# A minibinder against a Streptosporangiales PIN domain protein

The starting design is a 77-residue minibinder that lays four strands against a largely helical patch on a PIN domain-containing protein from Streptosporangiales. All structures and outcomes here are computed, so the effects are plausible predictions that no experiment has checked.

Target sequence, possibly one domain of the protein: MITGHVFDSTALLDLATGKTIYVRARLRASIAQHATIVIPATALARAWQLVPDHGRAVLERLPGMQVVHVDDLDDVIAQQTGLLVTTIPNLGMDAAQAAWSARWRRWPLITAEPDVYKSVPGVRVEQIP

Starting binder sequence: SLLAQLRRAIRRRRARILAAEAFDDGDDTFYIFVIEATARSARRLVRDVRRLPVKQAYALPMIRPGHWFLAVSAPRQ

Folding the sequences together gives this model.
Amino acid sequence: MITGHVFDSTALLDLATGKTIYVRARLRASIAQHATIVIPATALARAWQLVPDHGRAVLERLPGMQVVHVDDLDDVIAQQTGLLVTTIPNLGMDAAQAAWSARWRRWPLITAEPDVYKSVPGVRVEQIP
Amino acid sequence: SLLAQLRRAIRRRRARILAAEAFDDGDDTFYIFVIEATARSARRLVRDVRRLPVKQAYALPMIRPGHWFLAVSAPRQ
Repeated sequence: MITGHVFDSTALLDLATGKTIYVRARLRASIAQHATIVIPATALARAWQLVPDHGRAVLERLPGMQVVHVDDLDDVIAQQTGLLVTTIPNLGMDAAQAAWSARWRRWPLITAEPDVYKSVPGVRVEQIP
Repeated sequence: SLLAQLRRAIRRRRARILAAEAFDDGDDTFYIFVIEATARSARRLVRDVRRLPVKQAYALPMIRPGHWFLAVSAPRQ
């Protein structure tokens, strides 16, 4: 897989709850295109924090899917996300890791909250309508 | 049928159908098309499709430029 998309916590919640079919459609498109879906670990944690009971099964299944890769929060990534937050103080850690994951790959970041990333240089956002 | 109406809507916007799939999920049927179209045509197509008896419709950009993943949900027949 040489291309893909990054899901932030809002994309995970949309998928888990079925609020729209957009993120589900993106996942199906990724399977068809042999593209990767990257889920930052902090975004996954945030999604678990907020997901209603009926959406938990979806979050449980996601990390095991062939097209899904979970980005860990190791010491290098922790430094990079922390430094990003110092320059954009209202950016949450989950959004910061998602921005970092998307930026270094140059992959679109799928989000319901595009304005969160407006001050983050080098992040291309694909808005959930 | 809704499938026929969707195919006509796509052709009317001069979008080329590269692949099509439909499947049932609970009370809904999902229709998925891979289409070749300009961004303007894809936006107008979504607007046209939303006038049909559908619940949701989106056109997602695919990695290859000029290609779109048209996703539609509608009540099961």

On binder strand 3, Q56, Y58 and L60 cover target T20, I21, Y22, A25 and R26, while Q56 and P61 form hydrogen bonds to the target. In the following loop, binder M62 and I63 meet target Q33. Strands 1, 2 and 4 face target I21, R24, R28 and A29, with a salt bridge joining binder D25 to target R24. Each candidate mutates the working design, the best binder so far, and is compared with it.

## Strand 3 and its neighbours

The first candidate combines Y58→S and I63→L. Binder Y58 lies against target T20, I21, Y22 and P129, and I63 rests on target T3 and Q33. Predicted binding is far weaker, and the binder cannot be placed reliably. Losing the broad aromatic ring is a likely cause, though the loop mutation may contribute.

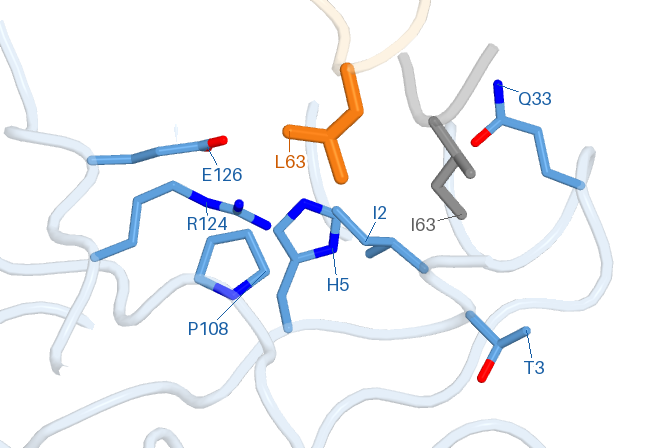
Binder I63→L, with the old side chain gray, the new one orange and target residues, including T3, H5 and Q33, blue. In every panel, a dashed line is a polar contact in that particular model; the text counts only contacts that most of the models share.

Next come E21→D on strand 1 and L60→R on strand 3. Binder E21 only grazes target R28, whereas L60 sits against target Y22, A25 and R26. The pair gives a large predicted loss and no dependable arrangement of the complex. A positive charge may be unwelcome in the leucine's snug site beside target R26, but neither mutation is tested alone.

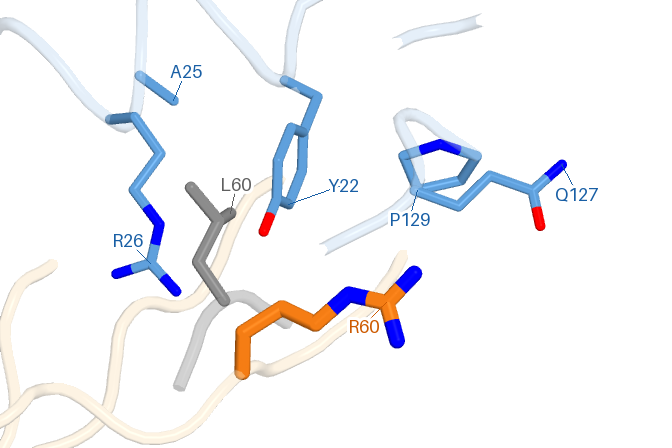
Binder L60→R near target Y22, A25 and R26.

Y58→Q replaces the ring over target T20, I21, Y22 and P129, while S73→W enlarges a strand 4 serine touching target I21. This is a much poorer predicted binder, with an uncertain position on the target. Glutamine probably cannot supply the ring's flat surface, and tryptophan could add crowding.

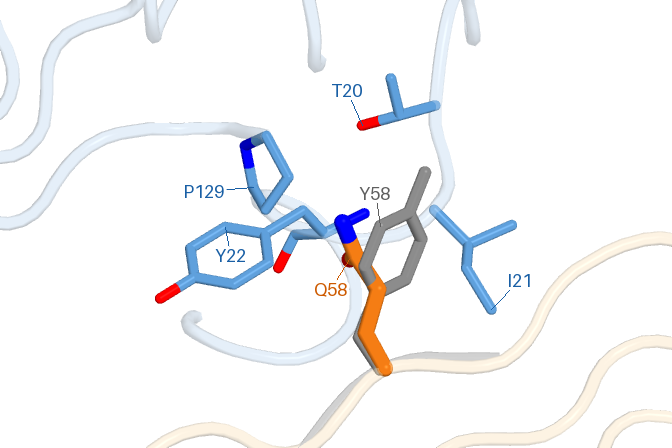
Binder Y58→Q, laid onto the earlier design's pose, with target T20, I21, Y22 and P129.

## Around target I21 and R24

D25→E lengthens the strand 1 acid paired with target R24, and S73→Y puts a ring where serine meets target I21. Predicted binding is essentially unchanged, so neither is kept. Binder E25 forms salt bridges with target R24 and R28, and Y73 touches target I21 and R24. Binder F30 adds contact with target A25 and R28, while F69 trades target R28 for Q33. The added contacts bring no evident net benefit.

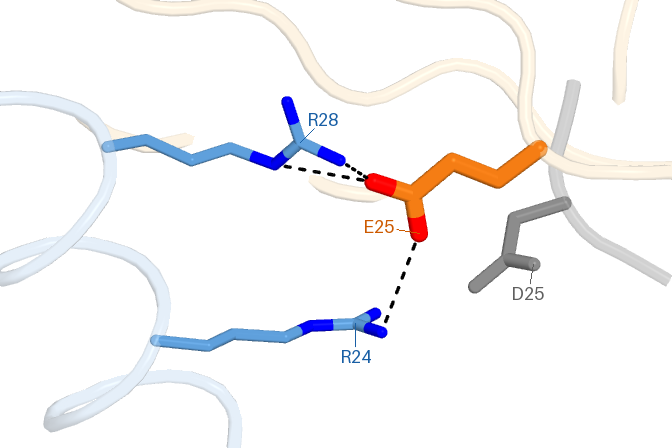
Binder D25→E beside target R24 and R28.

On strand 2, F30→Q removes a ring resting on target I21 and R24. Predicted binding holds about level, and the working design keeps F30. The glutamine only brushes those residues, which suggests that close aromatic packing is dispensable here.

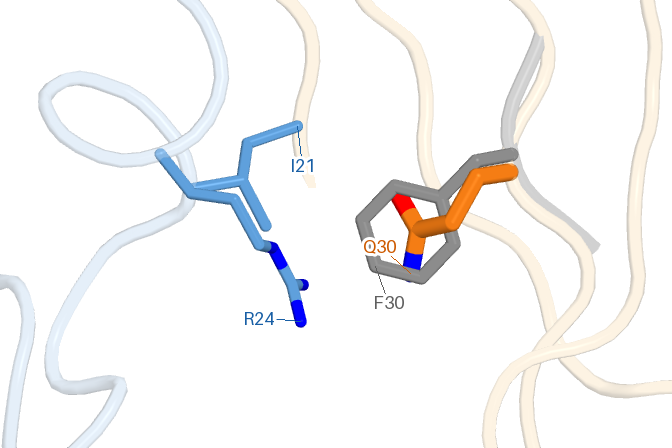
Binder F30→Q with target I21 and R24.

Y58→R, on its own, exchanges the tyrosine against target T20, I21, Y22 and P129 for a flexible, charged side chain. Predicted binding is sharply reduced, and no trustworthy pose emerges. This isolates position 58, whose largely nonpolar patch seems to suit a ring much better than a charge.

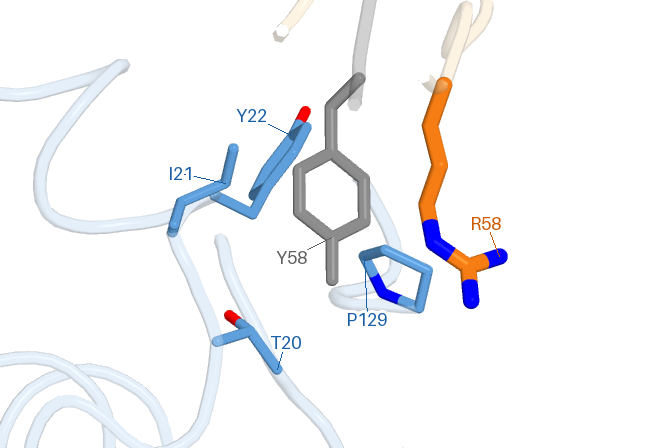
Binder Y58→R among target T20, I21, Y22 and P129.

## The loop and strand 4

A20→L alters a strand 1 residue with no consistent target contact, and I63→F alters the loop residue against target T3 and Q33. There is no clear predicted gain or loss, and the pair is set aside. Binder F63 keeps those neighbours and reaches target G4, H5 and A35, while F69 shifts from target R28 to Q33. The loop site apparently has room for a ring without needing one.

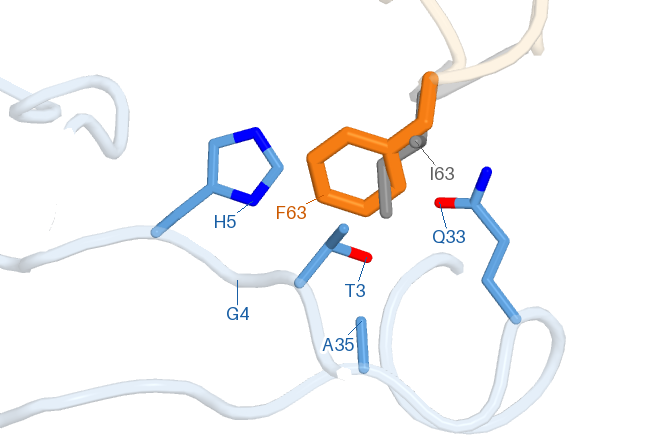
Binder I63→F with target T3, G4, H5, Q33 and A35.

Binder A71, on strand 4, lies just within reach of target I21 and A25. With A71→T, predicted binding is weaker. The placement is too uncertain to give new contacts, but a branched, partly polar side chain may fit badly between the sheet and this nonpolar part of the helix.

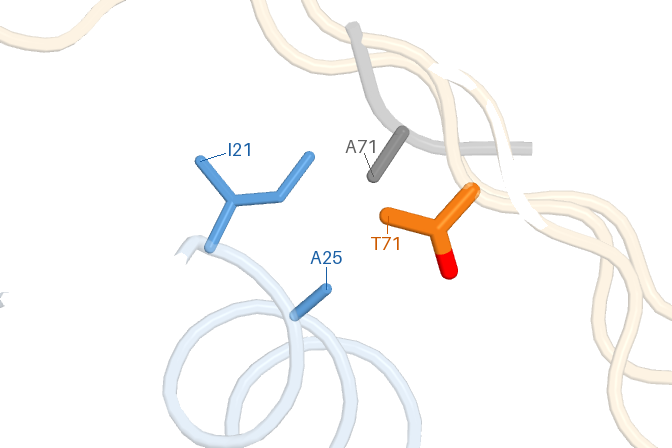
Binder A71→T facing target I21 and A25.

## Polar contacts and the adjoining sheet

Q56→Y changes the strand 3 glutamine that touches target T20 and I21 and hydrogen-bonds to the backbone of I21. A large predicted loss follows, with the binder's position unresolved. Tyrosine is bulkier and lacks the amide, so it probably cannot reproduce that hydrogen bond in the same space.

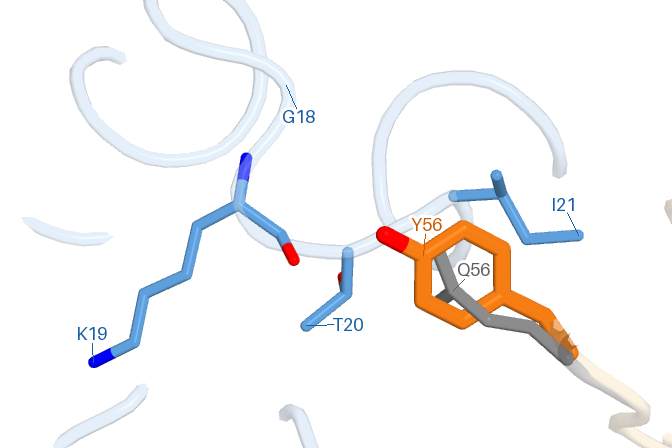
Binder Q56→Y, overlaid on the earlier design's pose, near target K19, T20 and I21.

D25→Q neutralizes the binder's salt-bridge partner for target R24. The result is a far poorer predicted binder that finds no reliable seat. Since the similarly sized glutamate is tolerated here alongside S73→Y, the missing charge is a likelier cause than the extra length.

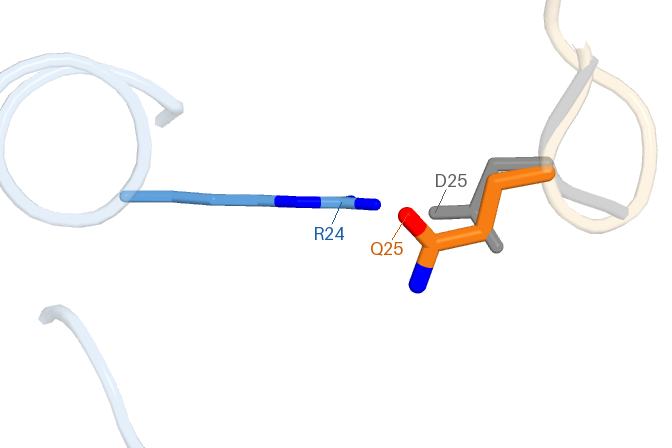
Binder D25→Q, laid onto the earlier design's pose, beside target R24.

Another candidate joins P61→V with S73→H. Binder P61 leans on target E126 and hydrogen-bonds through its backbone to target R26, while S73 touches target I21. Predicted binding is reduced, and the pose is doubtful. Valine may suit these charged neighbours poorly, but its effect cannot be separated from the histidine's.

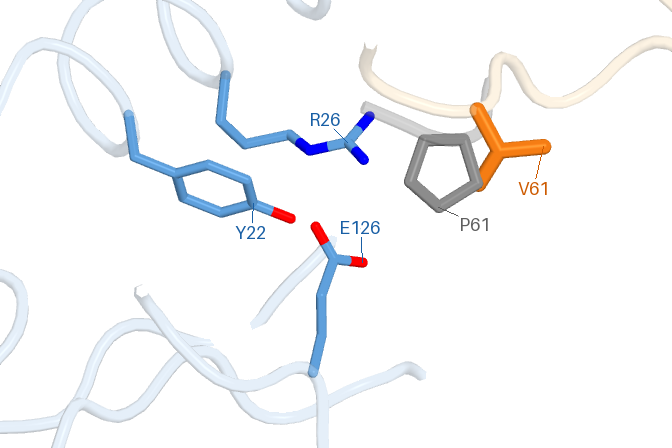
Binder P61→V with target Y22, R26 and E126.

A71→I and V72→L enlarge adjacent strand 4 residues. Both lightly touch target I21, and A71 also grazes target A25. This candidate is a poorer predicted binder, without a well-defined complex. The outcome fits the idea of limited room at position 71, although the leucine may share responsibility.

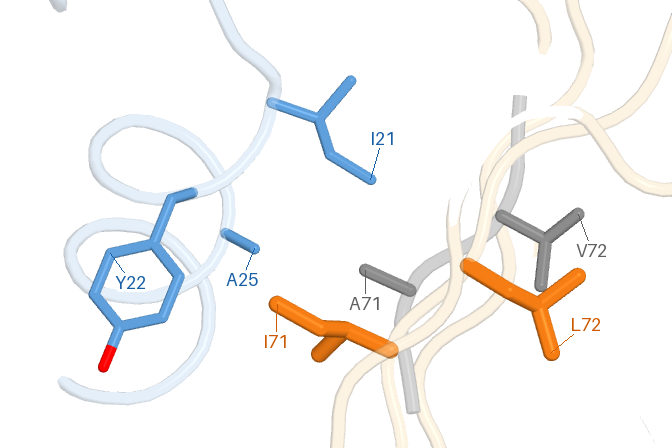
Binder A71→I and V72→L near target I21, Y22 and A25.

P61→R acts alone on the strand 3 proline, which contacts target E126 and bonds through its backbone to target R26. Predicted binding is much stronger, and this becomes the working design. Binder R61 retains the bond to target R26, and the backbone of binder I63 gains a hydrogen bond to target Q33. No salt bridge appears for the arginine, so the benefit may come from replacing a rigid proline with a flexible polar residue and letting the loop settle.

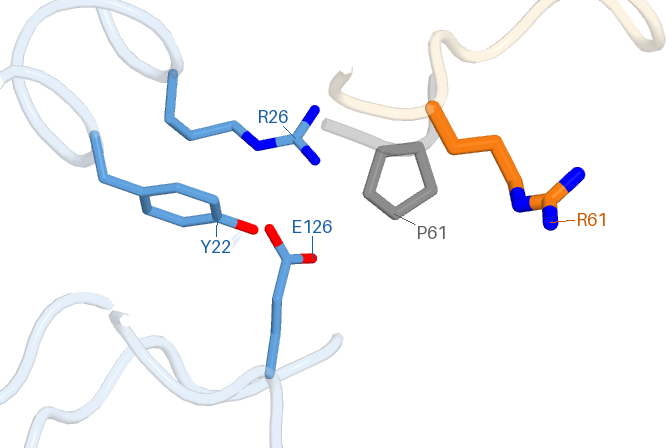
Binder P61→R alongside target Y22, R26 and E126.

## The nonpolar face of the sheet

With R61 carried forward, F69→M is paired with A71→I on strand 4. Binder F69 now covers target A25, R28 and A29, and A71 skims target I21 and A25. Predicted binding is greatly reduced, leaving no credible placement. Crowding at position 71 and loss of the flat ring over the target's alanines could both contribute.

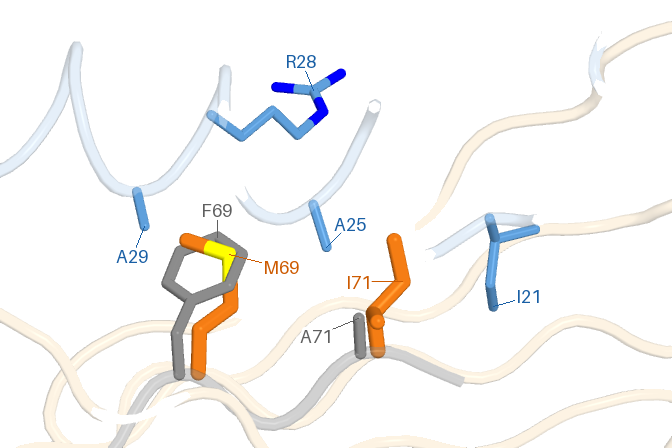
Binder F69→M and A71→I with target I21, A25, R28 and A29.

F30→V shortens the strand 2 side chain lying on target I21 and R24. The predicted loss is large. Valine makes no sustained contact with the target, whereas the tolerated glutamine still just reaches it. Reach may therefore matter more than hydrophobicity, though the two mutations are made in different working designs.

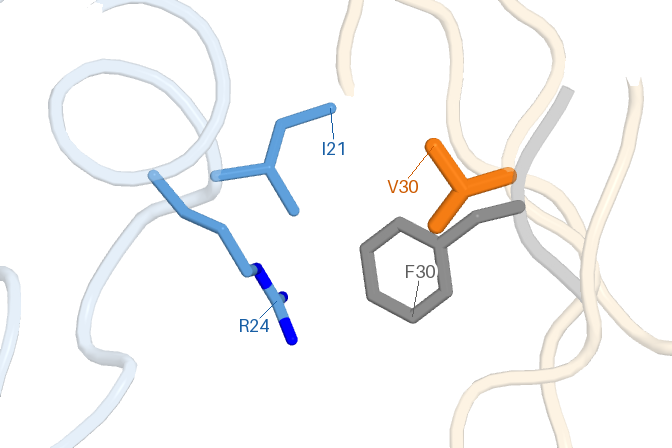
Binder F30→V opposite target I21 and R24.

Y58→L puts a smaller nonpolar side chain in place of the ring, which in this working design touches target I21, Y22 and P129. Predicted binding is much weaker. Leucine still meets target I21 and Y22 but misses P129. Binder R61 also loses its backbone bond to target R26, and S73 loses contact with target I21. The tyrosine's size and shape seem to help seat the surrounding sheet.

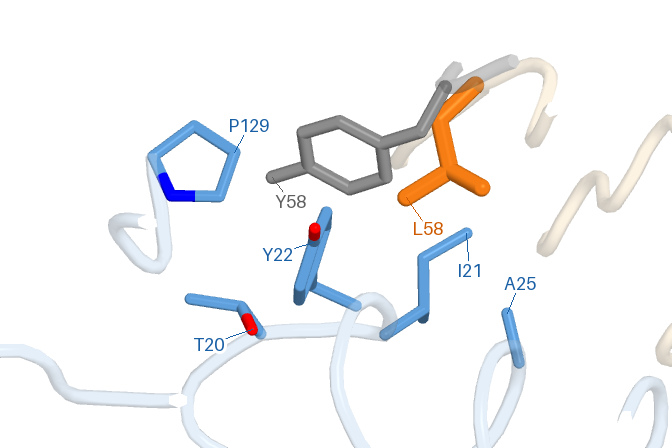
Binder Y58→L with target residues including I21, Y22 and P129.

## Strands 2 and 3 along the target helix

I32→Y changes a strand 2 residue resting on target R28, and R61→D reverses the charge of the residue whose backbone bonds to target R26. Predicted binding is improved, and both mutations enter the working design. Binder Y32 stays against target R28 and adds a hydrogen bond to target R24. Binder D61 keeps the backbone bond and adds a salt bridge to target R26. These gains apparently outweigh the like charge of target E126 near D61 and the lost contact between binder F23 and target R28, but neither mutation can take sole credit.

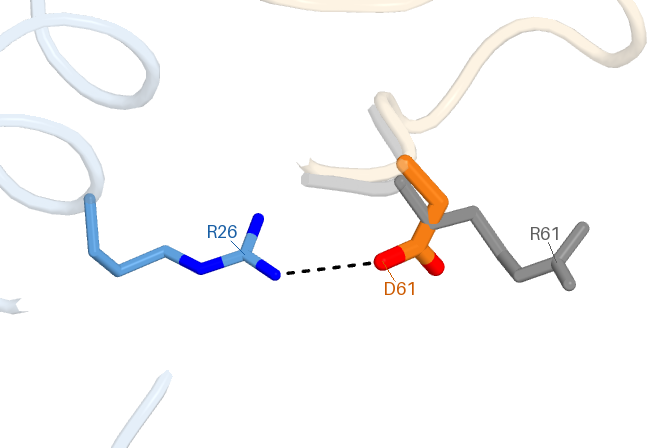
Binder R61→D beside target R26.

Y32→L replaces the tyrosine that bonds to target R24 and touches R28, while V72→A trims a strand 4 residue in faint contact with target I21. The candidate is a poorer predicted binder and is dropped. Binder L32 keeps contact with target R28 but offers no hydrogen bond, A72 still grazes target I21, and F23 now meets target R24 and R28. The missing bond is a plausible cause, though the smaller residue at 72 could also loosen the binder's own packing.

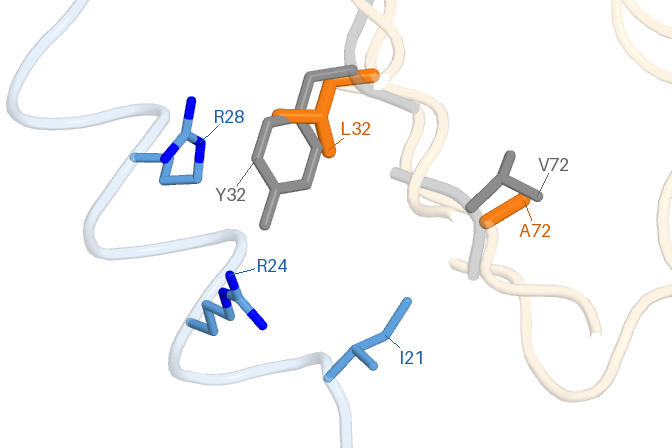
Binder Y32→L and V72→A with target I21, R24 and R28.

Y58→R is combined with M62→L, changing the ring against target I21, Y22 and P129 and the loop methionine against target Q33. Predicted binding is far weaker, and the complex has no reliable pose. Y58→R alone gives a large predicted loss in the starting design, so little can be inferred about M62→L.

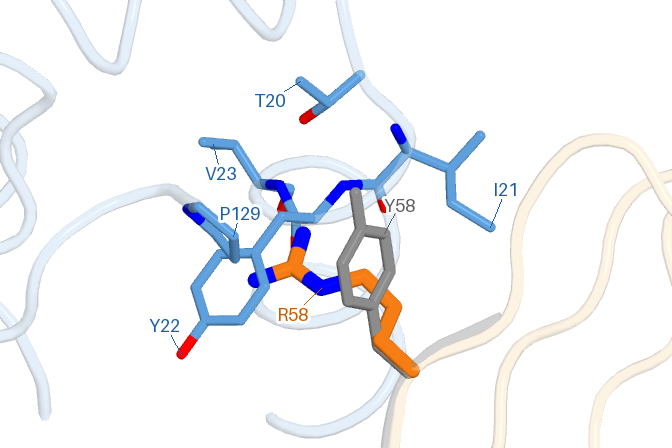
Binder Y58→R, overlaid on the earlier design's pose, near target I21, Y22 and P129.

## The whole interface

The best design overall carries I32→Y and P61→D relative to the start. It is a far better predicted binder than the starting design, and its interface is modelled with confidence.

Final binder sequence: SLLAQLRRAIRRRRARILAAEAFDDGDDTFYYFVIEATARSARRLVRDVRRLPVKQAYALDMIRPGHWFLAVSAPRQ

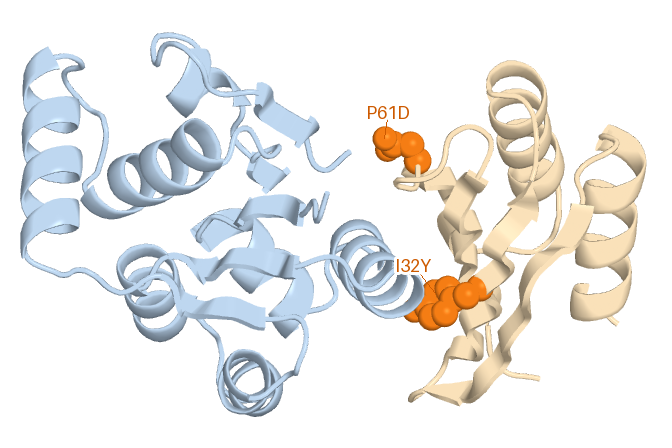
The final complex, with the target pale blue, the binder pale orange and the side chains from I32→Y and P61→D as orange spheres.

The predictions favor a binder anchored by strand 3, with tyrosine at 58 spanning target I21, Y22 and P129, and glutamine at 56 bonding to the backbone of target I21. Leucine at 60 and phenylalanine at 69 cover the helix around target A25, although the evidence for each comes only from paired mutations.

Around this centre, the favored design gives the target's arginines polar partners. An acid at binder 25 pairs with target R24, and binder E21 pairs with target R28. Tyrosine at 32 and aspartate at 61, favored together, engage target R24 and R26 respectively. Arginine also outperforms proline at 61, so backbone freedom may matter there as well as charge.

The predictions argue against replacing binder Y58 with a smaller or charged residue, putting a bulky ring at 56, neutralizing 25, shortening 30 to valine, or exchanging the alanine at 71 for a branched residue. Larger rings at 63 and 73 can be tolerated, but the candidates carrying them show no predicted gain.